# Substitutions in a minibinder against TagF

The starting design is a 90-residue minibinder set against TagF, a type VI secretion system-associated protein from Comamonadaceae.

Target sequence: MVKLPSRRVCWYGKLPARGDFVGRGLPPRWRSDWDGWLQRGLALAATALDGAALRERLCAFAPWRYLALPAPGEIWCGIVVPSHDRVGRAFPLTLAERLTEPVSPAESAERLASLLGAAAEGPEALEAAIAALPPRAGQEFQPAEAWPPQPASLWWPLAAAHDGIPRMAAWPPEPGLVLELLGIQADCATDHVIR

Starting binder: MELTVKLEKIKTDDKKYDEYKGKMKIGKKKKDFLVLFYKGTPKSNFPTVIFLYAAYDFLSSDKELLKKLRKYKFTYPDGKTEEVEFKKKN

This is the structural model for those sequences.
């Protein structure tokens, strides 16, 4: 009997039990792109909302699921949810998993969402819950090597139906997508430059 | 096997998104769909993101069809077409 390598759920953000950013498993470039995108997006959001209002959105935004293609043959399904650190500084948490076969993003997001209770307890509980998940086989996805050549992503509210209308973006996404995630309407602050 | 997609822009006043309707087909399988593109998304990304959507939403339940896929043809709202050919594996 040959053991197949398992893939693990990866994660990054702030968790209540820690005083700083924590994460595991995401490739360094993926994490850097994610951070850079969020930094630019939150800076844009700050032109529309004062600090208290922005913090309120970061603590309470409705979660999203996403499908990301950061590089040829590399496909991730993830969720992004409100979170905070031990002293209450708000910052989103993302959980993501590489896909090895075409499965519904909604089904993959449900698997990831099952971990959120443990994440709220802290990184040790989250890692224990991840270790307890049934492993996924490391099958190659064909025709993954023939995926289109440009990085891209698709986004849905987590509560959306499986056939819900996606938002399509680049990878890393445009900074303005962060406003969409936070439920910030594109009003005069962002619209003052768009006609 | 060839996946074809055609898009048509829908008039919208949304400040964040442009909305499109499209038709996709492969063999006898067809689907009409709606999609939003964040304003500022380069149009050169349209074939890529629609293919990703098609693979995971339209084709995911038919692995034989996905294995036979060799060509993807995308038609923009202005009628311009792009094609991608996939390598034969083994």
């Amino acid at each position: 009997m040959v053991k197949l390598p398992s893939r693990r759920v990866c994660w990054y953000g702030k968790l209540p039990a820690r005083g700083d950013f924590v994460g595991r498993g995401l490739p360094p470039r993926w994490r850097s792109d994610w951070d850079g995108w969020l930094q630019r997006g939150l800076a844009l959001a700050a032109t529309a909302l004062d600090g208290a209002a922005l913090r309120e959105r970061l603590c309470a935004f409705a979660p999203w699921r996403y499908l990301a293609l950061p590089a040829p043959g590399e496909i991730w399904c993830g969720i992004v949810v409100p979170s905070h650190d031990r002293v209450g500084r708000a910052f989103p948490l993302t959980l993501a998993e590489r896909l090895t076969e075409p499965v519904s993003p909604a089904e993959s997001a449900e698997r990831l969402a099952s971990l959120l209770g443990a994440a709220a307890e802290g990184p040790e509980a989250l890692e224990a819950a991840i270790a307890a998940l049934p492993p996924r086989a490391g099958q190659e996805f064909q025709p993954a090597e023939a995926w289109p050549p440009q990085p891209a992503s698709l986004w849905w509210p987590l509560a959306a139906a499986h056939d819900g209308i996606p938002r399509m973006a680049a990878w890393p996404p445009e900074p303005g997508l962060v406003l969409e995630l936070l439920g910030i309407q594109a009003d005069c602050a962002t619209d003052h430059v768009i006609r | 096997m060839e996946l074809t997609v055609k898009l048509e822009k829908i008039k919208t006043d949304d400040k964040k998104y442009d909305e499109y309707k499209g038709k996709m087909k492969i063999g006898k399988k067809k689907k009409d769909f709606l999609v939003l593109f964040y304003k500022g998304t380069p149009k050169s990304n349209f074939p890529t993101v629609i293919f990703l959507y098609a693979a995971y939403d339209f084709l995911s339940s038919d692995k034989e069809l996905l294995k036979k896929l060799r060509k993807y043809k995308f038609t923009y709202p202005d009628g311009k077409t792009e094609e991608v050919e996939f390598k034969k594996k083994n």

The binder's third strand pairs with the target, L36 and Y38 making backbone hydrogen bonds along the target's P166 to M168 stretch. Its first helix lays V49 and I50 against target M168, while L52 and Y56 cover a hydrophobic patch around target L67 and W147. Binder K16 and K63 form salt bridges with target E180 and E101, respectively.

All structures and binding outcomes here are computed, not measured. Each variant is built on the current lead, initially this design, and compared with it.

## Y to K at position 38, Y to D at position 56

Predicted affinity falls below the starting design's, and the pair is dropped. Binder Y38 touches target E174 and G176, while Y56 lies among target L67, L99, F141 and W147. The variant cannot be placed reliably. A charge in that greasy patch is plausibly costly, but either substitution could be responsible.

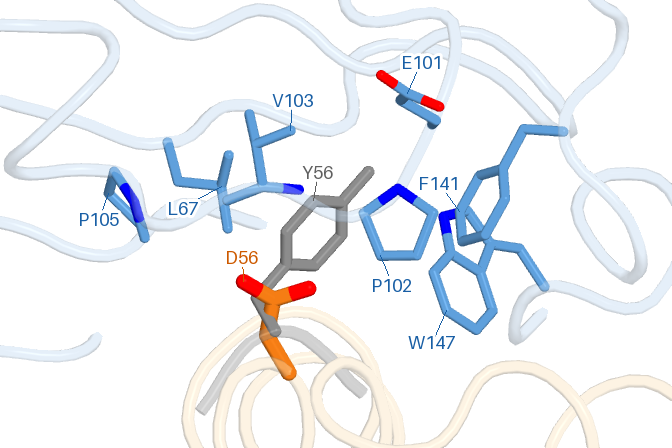
Y to D at position 56 on the earlier pose, old side chain gray and new orange, with target residues including L67, F141 and W147 in blue. Only one of the repeated predictions is pictured each time, with dashes for its possible hydrogen bonds; the description keeps to bonds found in a majority of the models.

## A to Y at position 55

Adding this tyrosine should leave predicted binding about the same, so alanine stays. Alanine only grazes target P102, whereas tyrosine reaches target L99 and F141. However, the binder shifts and its K16 loses the salt bridge to target E180, so gains and losses may cancel.

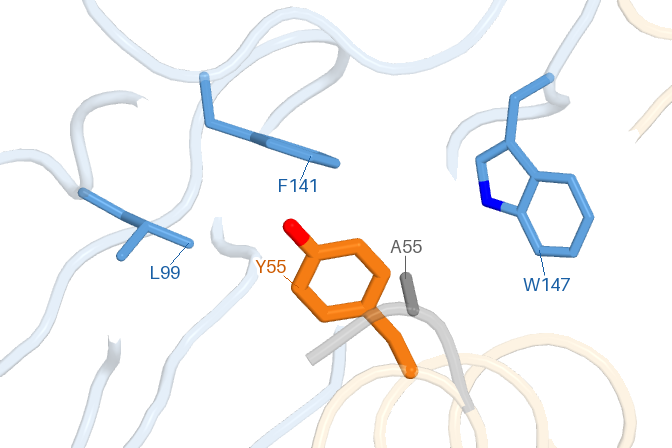
A to Y at position 55, with target L99, F141 and W147.

## V to Y at position 49, Y to D at position 56

According to the prediction, this variant binds worse than the current lead, which stands. Binder V49 ordinarily fits against target A152 and M168, and no dependable pose shows what tyrosine does there. Aspartate at position 56 is again a suspect, though again it has company.

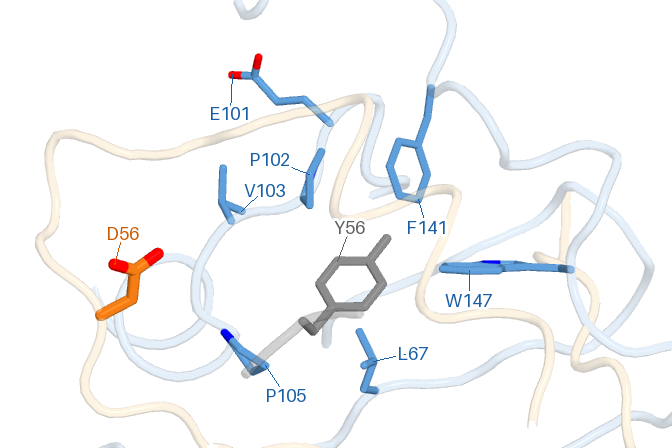
Y to D at position 56, overlaid on the earlier pose near target L67, P105 and W147.

## L to K at position 36, Y to K at position 38

For these two lysines, the computed consequence is that binding worsens, and neither is kept. Binder L36 rests on target I165 and R167 and, with Y38, makes the strand pairing. Lysine could still form those backbone bonds, so lost packing or repulsion from target R167 seems likelier, although the variant has no trustworthy pose to confirm it.

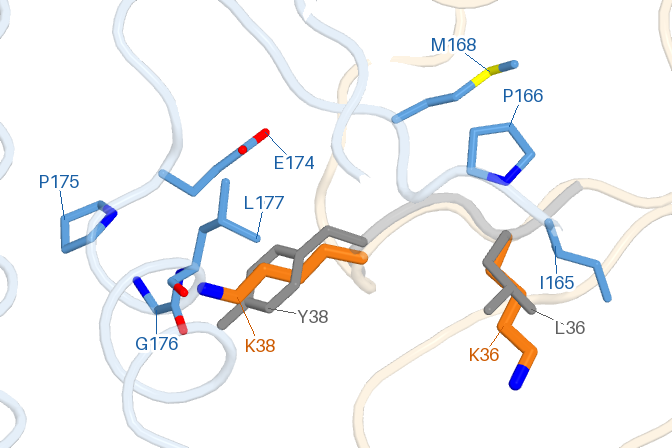
L to K at position 36 and Y to K at position 38, overlaid on the earlier pose near target I165, M168 and E174.

## F to V at position 37

If valine is introduced, the predicted verdict is a large improvement, and this becomes the current lead. Both side chains touch target M168, but binder T41 and F46 now join in there, and Y53 reaches target W156. Contacts from binder T48 to target P148 and binder L52 to target L154 are lost. The smaller residue may let its neighbours settle around the methionine.

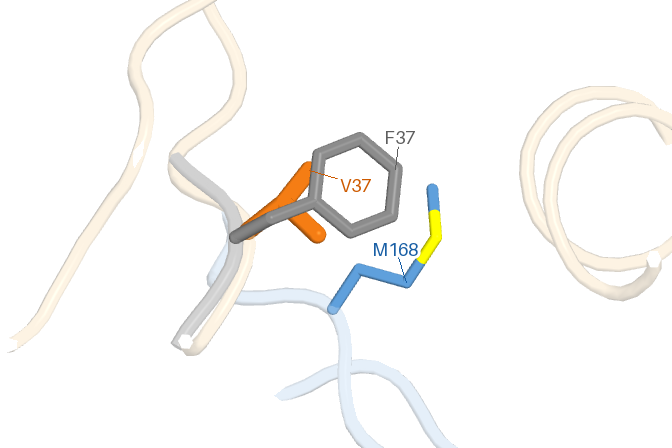
F to V at position 37, with target M168.

## K to H at position 16, F to I at position 51

Carrying both substitutions, the binder is expected to attach less firmly, so they are set aside. Histidine trades the salt bridge with target E180 for a hydrogen bond to target Q185. Binder F51 covers target F141, P143 and W147, whereas isoleucine merely brushes the tryptophan. Either loss could explain the decline.

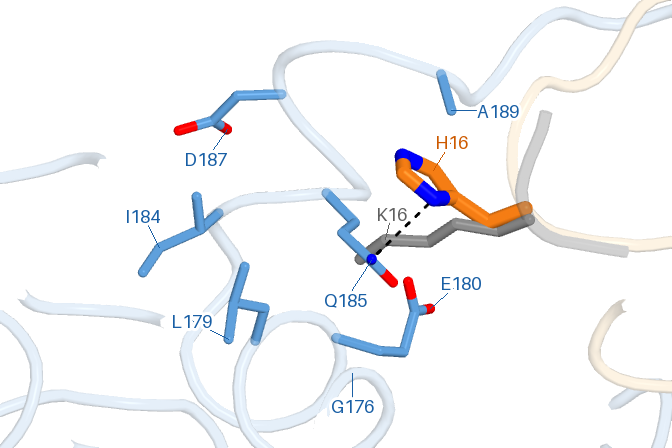
K to H at position 16, with target residues including E180 and Q185.

## T to Q at position 48, V to F at position 49

Modelled affinity is diminished versus the current lead, which stays. Glutamine makes fuller contact with target L69 and W147 than threonine does. Phenylalanine keeps target M168 but exchanges target L154 for A152, and binder V35, T41 and I50 all lose the methionine. Crowding by the ring is a reasonable guess, though its effect is not isolated.

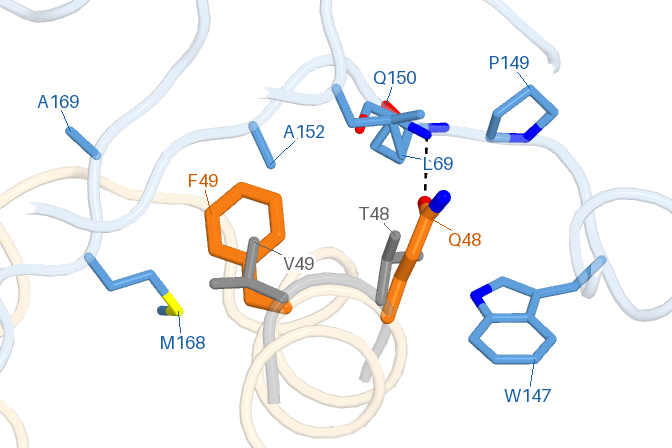
V to F at position 49 and T to Q at position 48, near target L69, W147, A152 and M168.

## V to I at position 37

Adding just one carbon here should weaken binding, by the prediction, so valine remains. Isoleucine still touches target M168, yet binder V35, T41 and I50 come away from it. Together with the phenylalanine result, this suggests a tight space where extra bulk disturbs the surrounding packing.

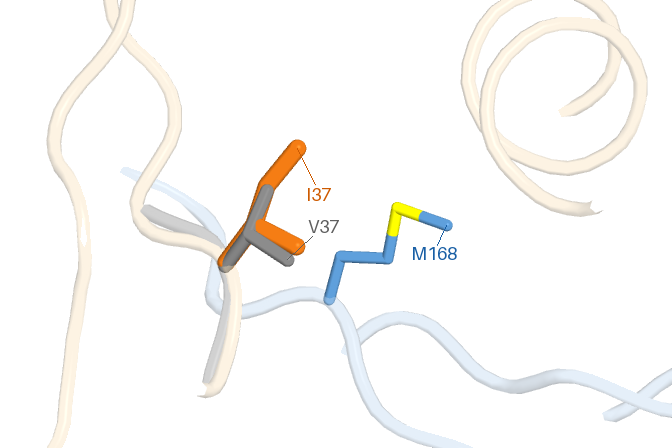
V to I at position 37, with target M168.

## A to S at position 55

The prediction has this variant binding far worse than the current lead, and it is discarded. In the lead, binder A55 sits against target F141; with serine, no reliable pose emerges. Since tyrosine is tolerated in the starting design, size is an unlikely cause. Serine may bring polarity without compensating packing, or destabilize the helix.

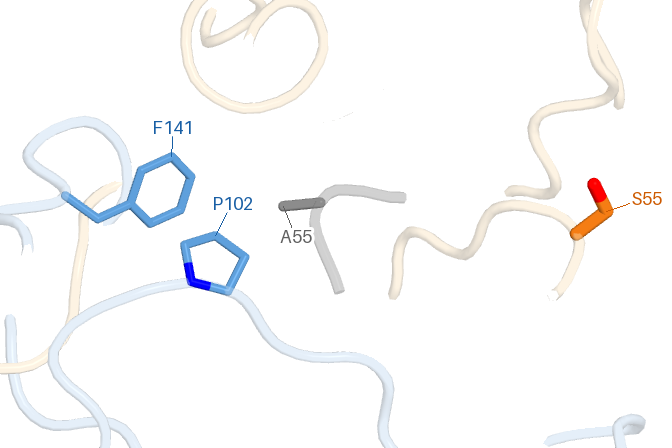
A to S at position 55, overlaid on the earlier pose beside target P102 and F141.

## K to R at position 67

With this exchange of positive residues, computed binding roughly holds, and the lead keeps lysine. That lysine, on the binder's second helix, only skims target Q139, and arginine finds no lasting partner. A peripheral position fits the neutral result.

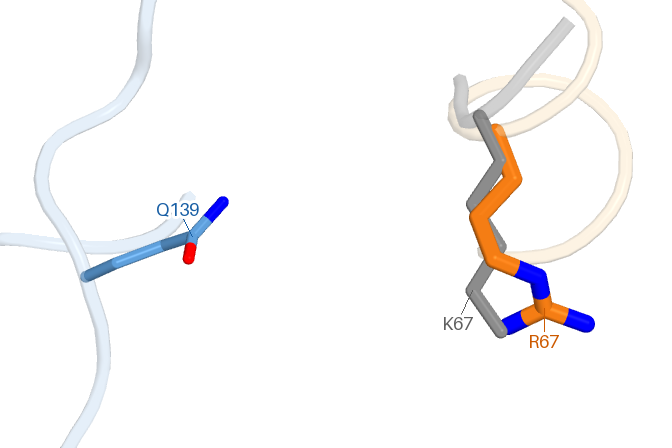
K to R at position 67, with target Q139.

## Y to R at position 17, S to E at position 61

If both are introduced, the modelled verdict is improvement, and both carry forward. On the binder's second strand, Y17 leans on target R167 and E180. Arginine instead forms a salt bridge with that glutamate, despite the like charge of target R167 nearby.

The binder shifts, its Y38 gaining a hydrogen bond to target E180 and its P42 meeting target Q150, while its A55 leaves target F141. Loop position 61 has no stable contact before or after. Arginine therefore offers the more visible explanation, but a contribution from the new glutamate cannot be excluded.

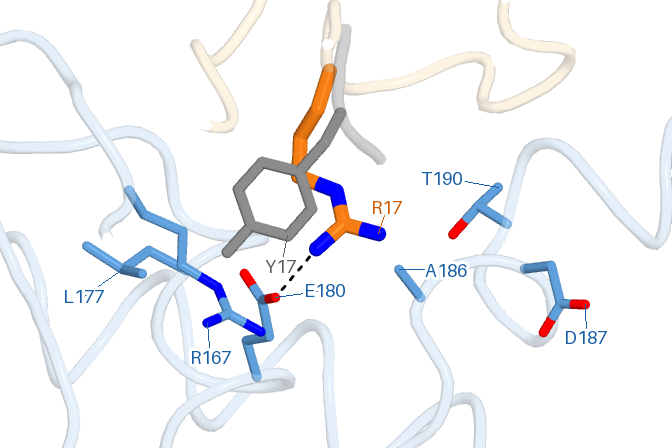
Y to R at position 17, with target residues including R167 and E180.

## V to I at position 37, K to T at position 67

Carrying this pair, the binder is predicted to attach much less firmly, leaving the lead unchanged. Position 37 still meets target M168, but binder T41 again loses it, and P42 loses target Q150. Neither residue at position 67 engages the target steadily. Isoleucine's earlier result makes it the suspect, though the larger drop may involve threonine or the changed background.

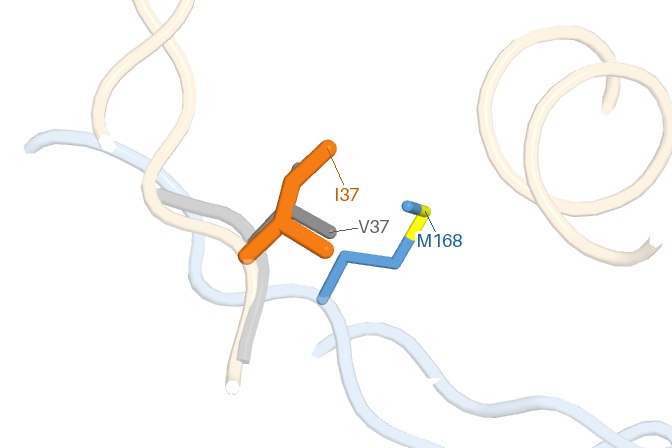
V to I at position 37, beside target M168.

## L to I at position 36, F to I at position 46

Computed affinity is sharply diminished, and neither substitution is retained. The binder repositions: residue 36 gives up its backbone bonds to target P166 and M168 for one to target V193, and residue 46 moves from target M168 to H192. Binder R17 also loses its salt bridge. These conservative-looking changes together appear to unseat the strand pairing.

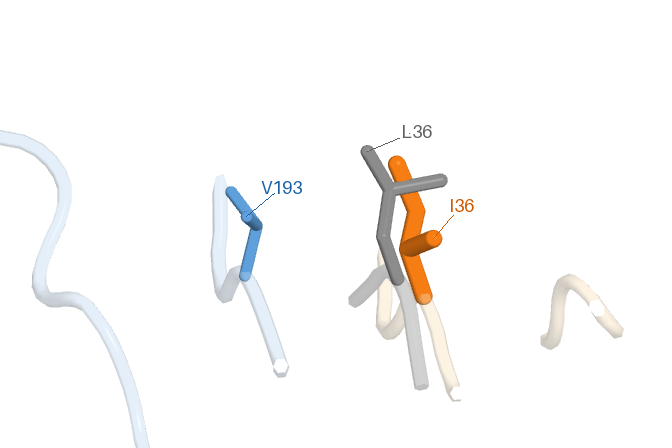
L to I at position 36, with the old binder overlaid on the new pose near target V193.

## N to V at position 45, Y to I at position 56

Adding these two should make binding tighter, the prediction says, and the variant becomes the current lead. Valine keeps asparagine's packing against target Q150 and A152 while giving up hydrogen bonds to the target backbone. Binder Y56, by now against target R65, P105 and W156, gives way to an isoleucine touching target L67, P105 and W156. Both changes make the helix face less polar, which may suit this surface, but their contributions cannot be separated.

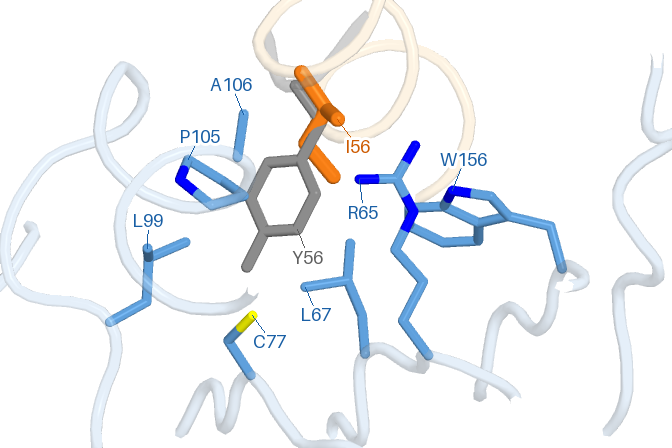
Y to I at position 56, with target residues including R65, L67, P105 and W156.

## P to Q at position 42

According to the prediction, the glutamine variant binds far worse than the current lead, so proline stays. Binder P42, in the loop before the first helix, rests on target Q150, while glutamine makes no persistent contact. The pose changes, separating binder V45 from target A152 and binder V49 from target L154. Proline's rigidity may help hold strand and helix in register.

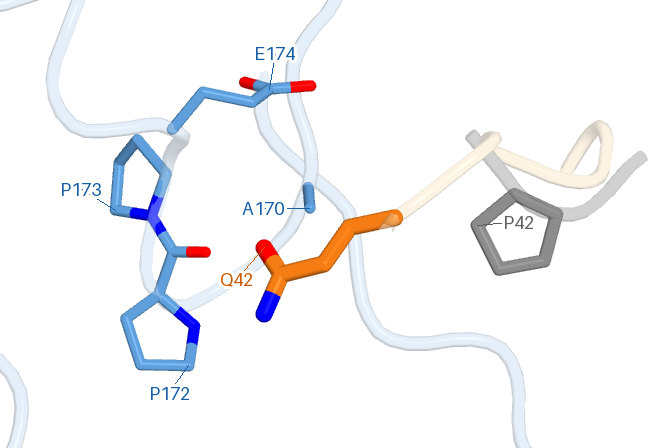
P to Q at position 42, with the old binder overlaid on the new pose near target A170, P172, P173 and E174.

## The best design and what TagF wants

The best design carries Y to R at position 17, F to V at position 37, N to V at position 45, Y to I at position 56 and S to E at position 61. Its predicted binding is far better than the start's, with a confidently modelled interface.

Final binder: MELTVKLEKIKTDDKKRDEYKGKMKIGKKKKDFLVLVYKGTPKSVFPTVIFLYAAIDFLSEDKELLKKLRKYKFTYPDGKTEEVEFKKKN

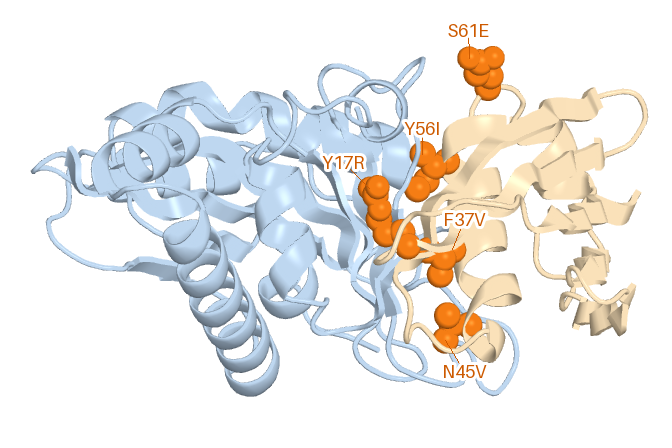
The final complex, target pale blue and binder pale orange, with side chains that differ from the start as orange spheres.

The predictions favor a binder strand paired with the target's P166 to M168 stretch through L36 and Y38, with binder V35, V37, T41, F46, V49 and I50 gathered around target M168. The clearest single preference is valine at position 37, ahead of both isoleucine and phenylalanine. Proline is favored over glutamine at position 42 in the connecting loop.

Along the binder's first helix, they favor a largely nonpolar face: valines at 45 and 49, F51 against target W147, and L52 and I56 against the patch around target L67. At the edge, a positive binder residue such as R17 suits target E180. These preferences are less certain, since they rest on paired substitutions or on contacts alone.

The predictions argue against extra bulk at binder position 37 and serine at 55. From paired changes, they also caution against aromatics at 49, aspartate at 56, lysines at 36 and 38, and isoleucines at 36 and 46.